User: The target is a betaproteobacterial (S)-ureidoglycine aminohydrolase cupin domain-containing protein, and the binder is a nanobody.

Target sequence: MSASAPAASAPFLSDFRADPAPVHDNPRPDRLVQGNPDRTTWTHYSAPQGDFDCGFWACEPGAWRIAFPAGKEEFFHVISGRLRITSHAGEAREFGPGDACVIPAGFEGVFEVIEPVRKHFVVIDRNAG

Starting binder: DVQLVESGGGLVQPGGSLRLSCAASGFTISDRETGWFRQAPGKEREFIGAILGAGGSTYYAISERGRFTISRDNSKNTLYLQMNSLRPEDTAVYYCAAEGPRRRTYNGDHPWDYWGQGTLVTVSS

Here is the predicted structure of the unmutated complex.
Amino acid sequence: MSASAPAASAPFLSDFRADPAPVHDNPRPDRLVQGNPDRTTWTHYSAPQGDFDCGFWACEPGAWRIAFPAGKEEFFHVISGRLRITSHAGEAREFGPGDACVIPAGFEGVFEVIEPVRKHFVVIDRNAG
Amino acid sequence: DVQLVESGGGLVQPGGSLRLSCAASGFTISDRETGWFRQAPGKEREFIGAILGAGGSTYYAISERGRFTISRDNSKNTLYLQMNSLRPEDTAVYYCAAEGPRRRTYNGDHPWDYWGQGTLVTVSS
Repeated sequence: MSASAPAASAPFLSDFRADPAPVHDNPRPDRLVQGNPDRTTWTHYSAPQGDFDCGFWACEPGAWRIAFPAGKEEFFHVISGRLRITSHAGEAREFGPGDACVIPAGFEGVFEVIEPVRKHFVVIDRNAG
Repeated sequence: DVQLVESGGGLVQPGGSLRLSCAASGFTISDRETGWFRQAPGKEREFIGAILGAGGSTYYAISERGRFTISRDNSKNTLYLQMNSLRPEDTAVYYCAAEGPRRRTYNGDHPWDYWGQGTLVTVSS
């Protein structure tokens, strides 16, 4: 006898072939370092608990300050473009197509888009509430 | 509830110094980004600078020239703005502000949801 339990609790794949409604925004003005770049986010999956999100992201050139709180980390993989992340202490790394990065919890620095960036991202927030 | 209360404003001569305080309640000051704004008569509210949450790094508006320093005292749950070399154009109501709660969005810059009542600083002889 096959189980008749509701399928709503059974997980399945979430690929990135859907066309979710994009969210458009710009960095908060007080965080801007250069320009006022347009950011576009396509969220392809959000865990029901709110602690895991992933998708696709695009951003025009510009720079703004970022700060990752305790418990929040991001993995990203650059599809196209070029970006630079500089820590508060001044250490910088550039990323171009095919490069990956983890921004760890507690990181503070500047995120700079040098050439229009397209990237996949995964964000975990252990303190999502 | 979250509350921010500024103090320390007053009349100061050009070239003088003044330290503003912002006492926070309803949250731990190192858990959220907090910062200072000001609004001069007839002008839009202007960002001065901020101090990041647990890491405590500070940053300032691009237009700031190093006369202002932000700090905080976690044991007193209080944010400070040290203002030096004051000029008449620094006359304004000064506000402290705090980020609201985290929102479920990829971009992590959250709105300034909480504001104090402001404290008036007048720079004049």

What is the site like?

Expert: It is rich in charge. Target Arg28, Asp30 and Arg31 lie in a loop and helix, while strands supply Asp53, Trp57, Glu74, Glu108, Lys119 and Phe121. Numbering is sequential along each chain, rather than by an antibody scheme. However plausible, all structures and outcomes here are computed, not measured. Each design is compared with the reference, the best so far, initially the starting binder.

User: What consequence does the binder replacement p.His110Pro have for binding?

Expert: Essentially none is predicted, so the reference stays. This CDR3 position hydrogen-bonds to target Arg28 through its backbone, as proline still does. Neighbouring binder Asp109 trades a salt bridge with target Arg39 for one with Arg31, perhaps an even exchange.

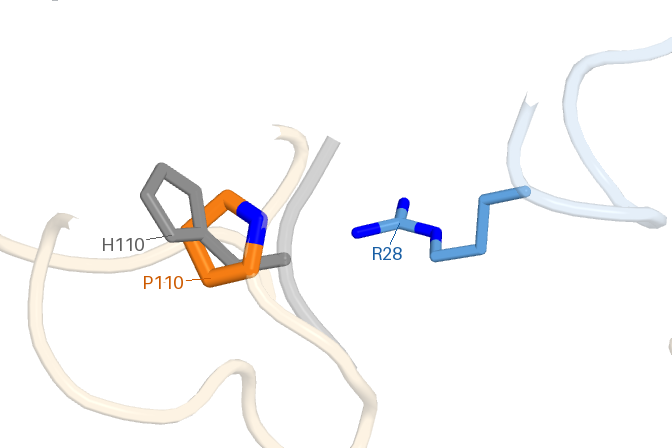
The p.His110Pro replacement beside target Arg28, with the old side chain gray, the new one orange and the target blue. Only one of the repeated predictions is pictured each time, with dashes for its possible hydrogen bonds; the text follows the consensus of the predictions, so the two can differ.

User: If we introduce p.Asn107Asp, should we expect improvement?

Expert: No, expect a decline, so Asn107 stays. In CDR3, asparagine hydrogen-bonds to target Asp25, Thr41 and Trp57. Aspartate forms a salt bridge with target Arg39 and touches Trp64, but loses those bonds. The amide, which can donate as well as accept hydrogen bonds, probably suits these neighbours better.

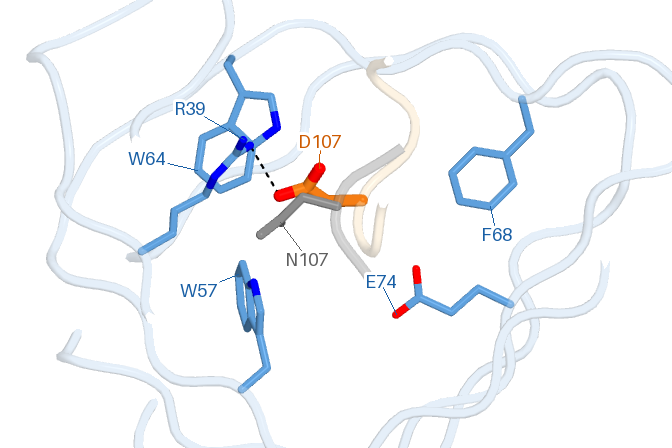
The p.Asn107Asp replacement near target Arg39, Trp57 and Trp64, with the old binder overlaid on the new pose.

User: If the reference acquires p.His110Ile, which direction does binding move?

Expert: Probably nowhere; the prediction is flat and the reference stands. Isoleucine preserves the backbone bond to target Arg28, and binder Asp109 stops resting against target Arg31 at no evident cost.

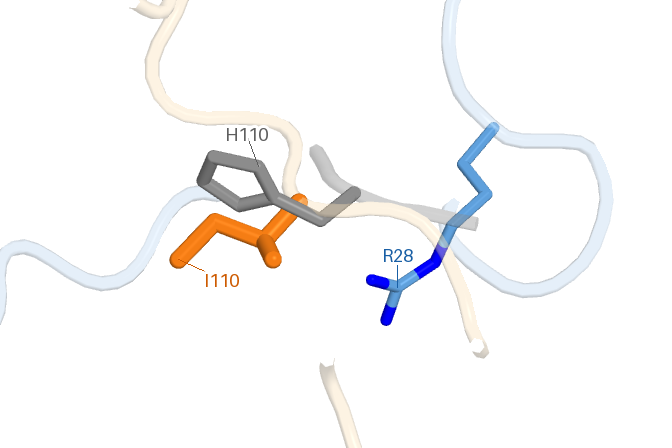
The p.His110Ile replacement beside target Arg28.

User: Would the binder bind better or worse after p.Tyr106His?

Expert: Better, by prediction, and this design becomes the reference. The CDR3 tyrosine lies against the target's strands, hydrogen-bonding to Glu74 and Lys119. Histidine keeps those bonds and the packing with target Trp57 and Phe121, gives up Thr41 and Val123, and adds a hydrogen bond to Trp57. Binder Arg104 also gains a bond to the backbone of target Phe52. A smaller, polar ring seems to suit this partly aromatic, partly charged patch.

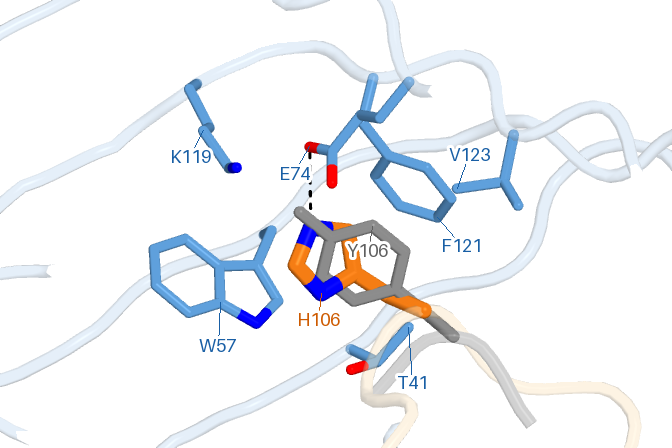
The p.Tyr106His replacement among target Trp57, Glu74, Lys119 and Phe121.

User: Is the p.Thr105Tyr variant a weaker or stronger partner?

Expert: Much weaker, as modelled, and it is dropped. The CDR3 threonine only grazes target Thr41, and tyrosine scarcely reaches Lys72 and Val123. Next door, binder His106 loses its hydrogen bonds to target Glu74 and Lys119, suggesting that the added bulk disturbs the loop.

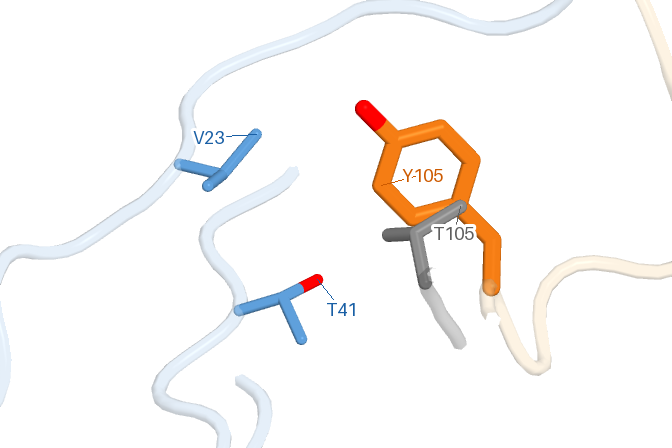
The p.Thr105Tyr replacement near target Val23 and Thr41.

User: Would p.His110Gln be a gain or a loss for binding?

Expert: A predicted loss, so histidine stays. The backbone bond to target Arg28 persists, and binder Arg104 even adds a hydrogen bond to target Ser46. The contacts do not explain the decline.

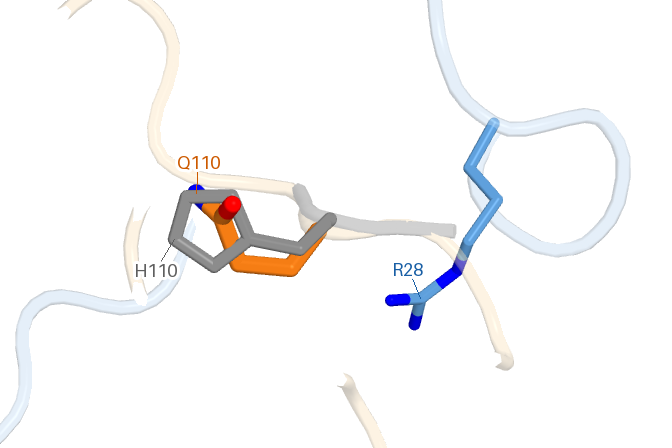
The p.His110Gln replacement beside target Arg28.

User: What does p.His110Pro do to binding now that the binder carries His106?

Expert: Predicted binding weakens, and the reference stands. Proline again bonds to target Arg28 through its backbone, but this time binder Asp109 loses its hydrogen bond and packing with that arginine. This may outweigh its new salt bridge to target Arg31. A replacement's effect can depend on the surrounding sequence.

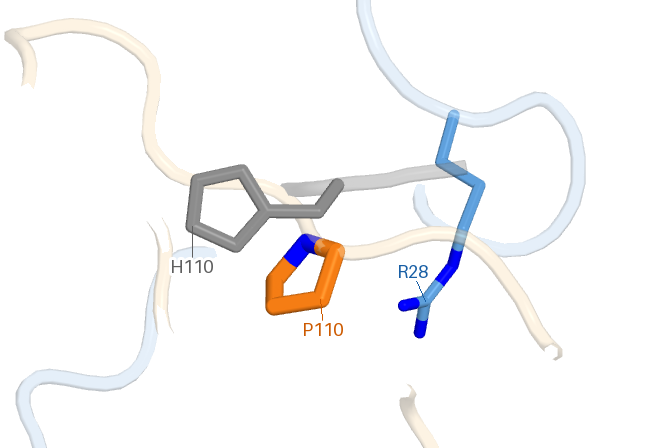
The p.His110Pro replacement beside target Arg28.

User: Should we expect improvement from p.Thr105Gly?

Expert: Yes, improvement is expected, and this becomes the reference, with His106 retained. Like threonine, glycine hardly meets the target. Over in CDR2, however, the backbones of binder Gly56 and Ser57 gain hydrogen bonds to target Glu108. Removing the side chain may let the binder settle more comfortably, which fits tyrosine's poor showing here.

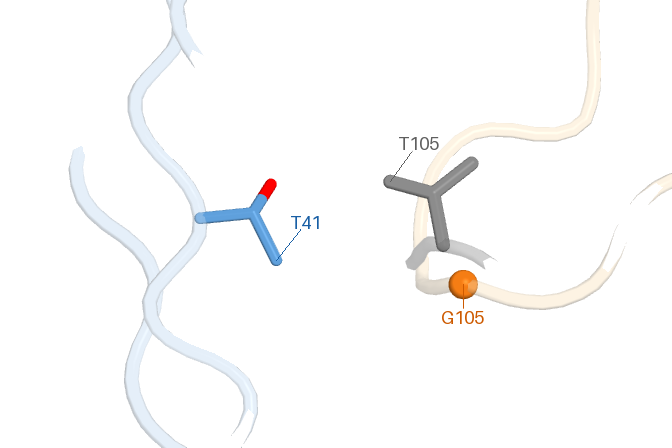
The p.Thr105Gly replacement near target Thr41.

User: Suppose the reference acquires p.Arg104Glu. Which way does binding move?

Expert: Sharply downward, in the prediction, so it is discarded. The CDR3 arginine forms a salt bridge with target Asp53, hydrogen-bonds to the Ala47 backbone and lies against Ser46 and Gly50. Glutamate finds no lasting contact, and the binder shifts position. Repulsion from Asp53 may add to the cost of losing arginine's interactions.

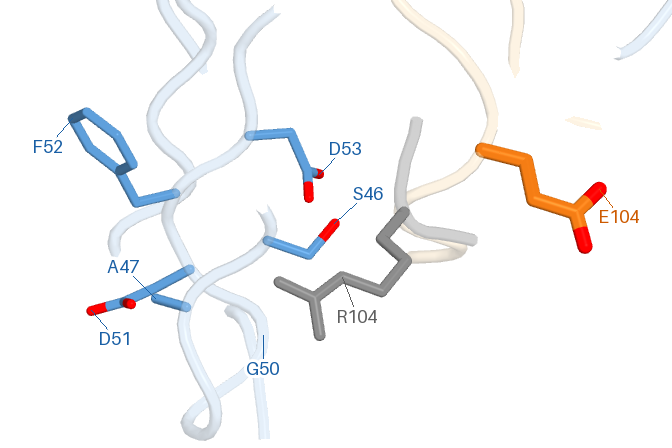
The p.Arg104Glu replacement near target Ser46, Ala47, Gly50 and Asp53.

User: Would binding be better or worse after p.Arg104Lys?

Expert: Far worse, as computed, so Arg104 stays. Lysine keeps the charge yet makes no stable contact, and the backbone bonds from binder Gly56 and Ser57 to target Glu108 disappear. Charge alone appears insufficient; arginine's flat guanidinium group can donate hydrogen bonds to several partners at once.

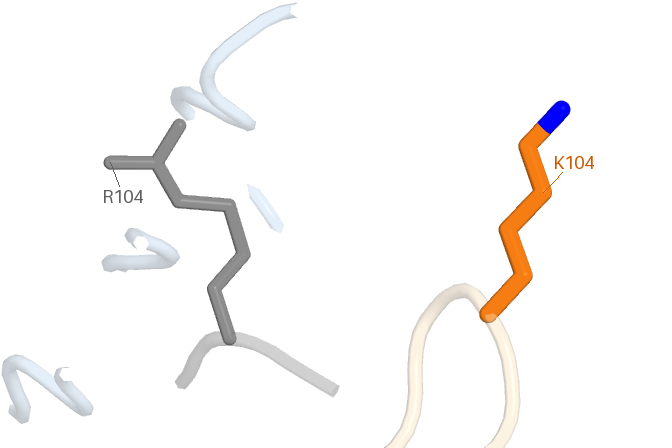
The p.Arg104Lys replacement, with the old binder overlaid on the new pose and no target residue near enough to draw.

User: Does p.His110Ile make the current reference a weaker or stronger partner?

Expert: Weaker, the prediction suggests, and it is not kept. The backbone bond to target Arg28 survives, while binder Asp109 loses its packing with target Arg31. That also happens in the earlier, neutral isoleucine design, so the contacts leave the difference unexplained.

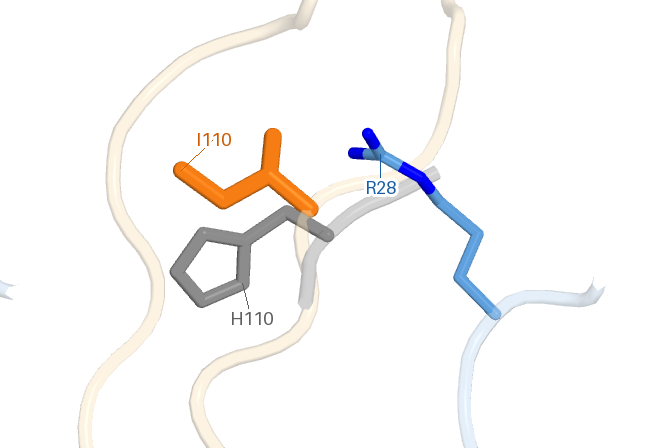
The p.His110Ile replacement beside target Arg28.

User: Would p.Glu33Thr be a gain or a loss?

Expert: A large predicted loss, so Glu33 remains. From CDR1, glutamate forms salt bridges with target Arg28 and Arg31, despite the like charge of Asp30 nearby. Short, neutral threonine holds on to nothing, and binder Gly55 and Gly56 lose their bonds to target Glu108. Pairing with the arginines apparently matters more than avoiding Asp30.

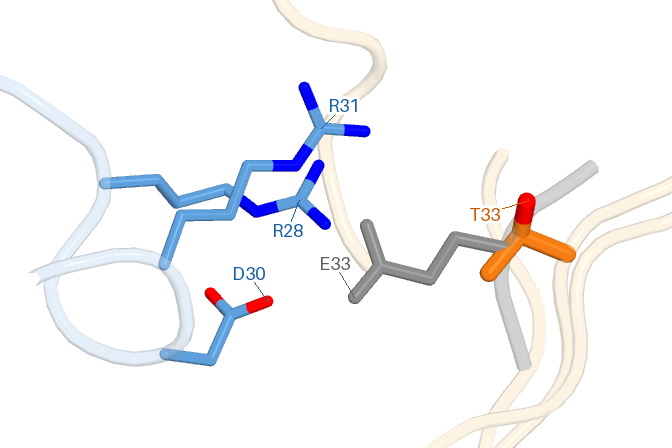
The p.Glu33Thr replacement near target Arg28, Asp30 and Arg31.

User: What consequence does p.Arg104Trp have?

Expert: Modelled binding becomes much weaker, and the reference is unchanged. Tryptophan establishes no persistent contact in place of arginine's network around target Asp53. Binder Arg102 also loses its hold on target Pro69 and Ala70. Aromatic bulk seems no substitute for arginine's polar interactions.

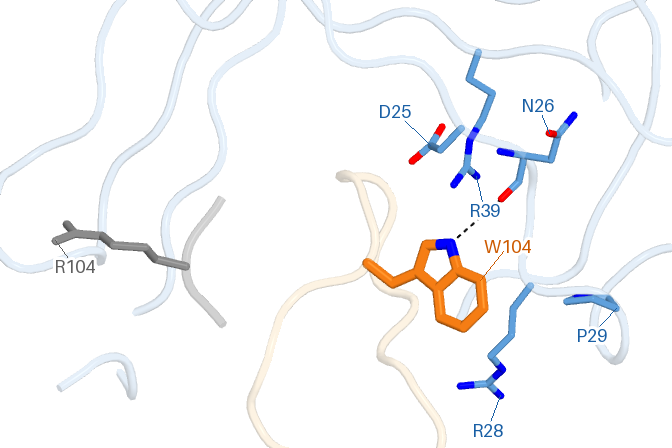
The p.Arg104Trp replacement near target Asp25, Arg28 and Arg39, with the old binder overlaid on the new pose.

User: If we introduce p.Leu52Phe, should the binder improve?

Expert: Yes, improvement is expected, and it joins Gly105 and His106 in the reference. The CDR2 leucine rests against target Ala67 and Glu108. Phenylalanine keeps both and also reaches Arg31 and Arg65. Aromatic rings often pack well against arginine, so the broader side chain plausibly covers this surface better.

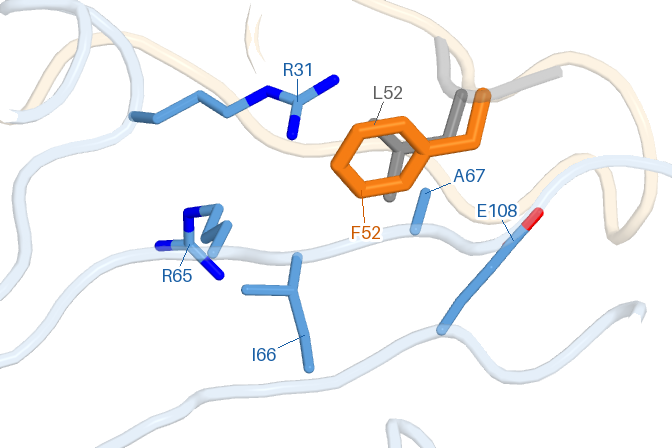
The p.Leu52Phe replacement among target Arg31, Arg65, Ala67 and Glu108.

User: If the reference takes on p.Gly53Asn, where does binding go?

Expert: Probably nowhere; it is predicted to stay level, so glycine remains. This CDR2 position only skims target Glu108, and with asparagine also Pro69. Binder Ala54 gains contacts with target Gly106 and Glu108, without evident net benefit.

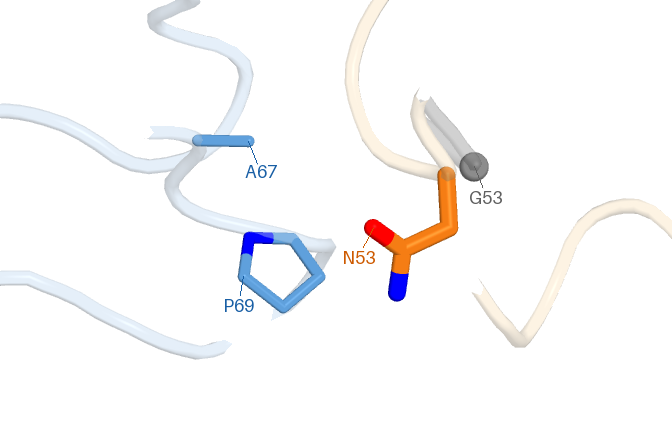
The p.Gly53Asn replacement near target Ala67 and Pro69.

User: Would the binder bind better or worse after p.Gly55Tyr?

Expert: Far worse, by prediction, so it is set aside. The CDR2 glycine's backbone hydrogen-bonds to target Glu108, whereas tyrosine merely brushes target Gly106. Binder Phe52 picks up target Pro69 but loses Arg31, Arg65 and Glu108. The large side chain probably distorts the loop.

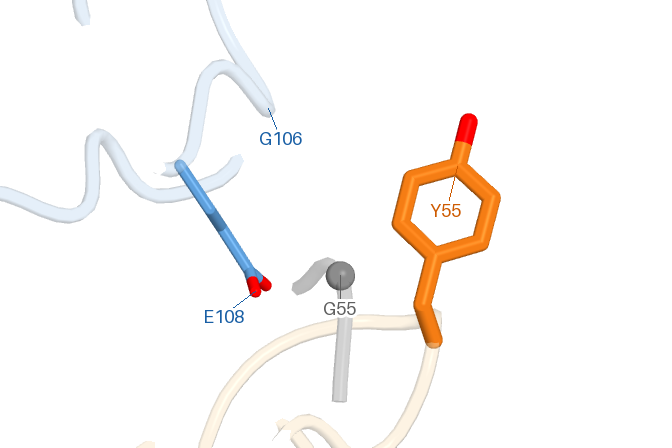
The p.Gly55Tyr replacement near target Gly106 and Glu108.

User: Is the binder's p.Phe52Lys variant a weaker or stronger partner?

Expert: It is predicted to be much weaker, so phenylalanine stays. The variant cannot be placed reliably on the target, leaving its contacts unknown. One possibility is that lysine both forfeits the ring's packing and brings positive charge too near target Arg31 and Arg65.

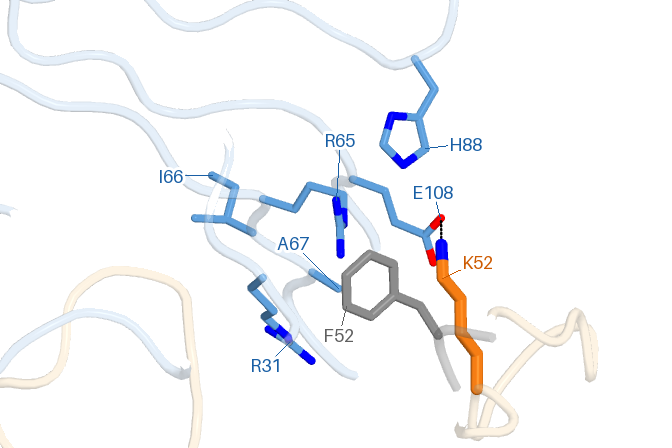
The p.Phe52Lys replacement with target Arg31, Arg65, Ala67 and Glu108.

User: Which design is best overall?

Expert: The one combining p.Leu52Phe, p.Thr105Gly and p.Tyr106His. It is predicted to be far better than the start, with a confidently modelled interface.

Final sequence: DVQLVESGGGLVQPGGSLRLSCAASGFTISDRETGWFRQAPGKEREFIGAIFGAGGSTYYAISERGRFTISRDNSKNTLYLQMNSLRPEDTAVYYCAAEGPRRRGHNGDHPWDYWGQGTLVTVSS

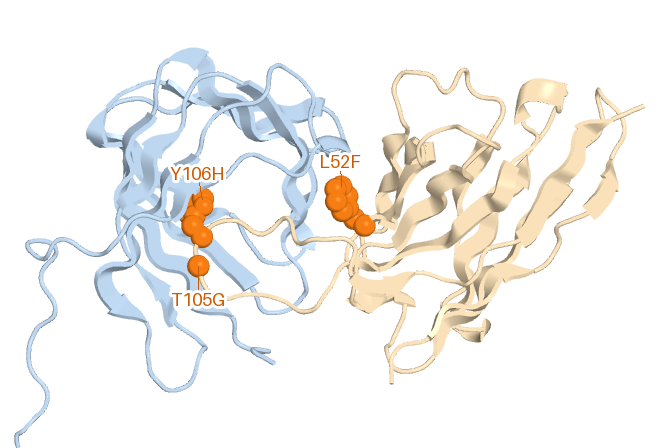
The whole final complex, with the target pale blue, the binder pale orange and side chains that differ from the start as orange spheres.

User: What does this target want from a binder?

Expert: The predictions favor glutamate at binder position 33 to pair with target Arg28 and Arg31, and specifically arginine at 104 for target Asp53 and the nearby backbone. They favor an aromatic ring at binder position 52 against target Arg31 and Arg65, and a compact polar ring at 106 among target Trp57, Glu74 and Lys119. Elsewhere in the binder, they prefer asparagine at 107, glycine at 55 and 105, and, for unclear reasons, histidine at 110 in the improved designs.

Binder Phe47, Tyr59, Glu99, Asp109 and Trp112 also engage the target's Arg28 to Arg31 stretch, though no replacement tests them. In the binder, the predictions argue against bulk at 55 or 105, lysine at 52, aspartate at 107, and giving up Glu33 or Arg104.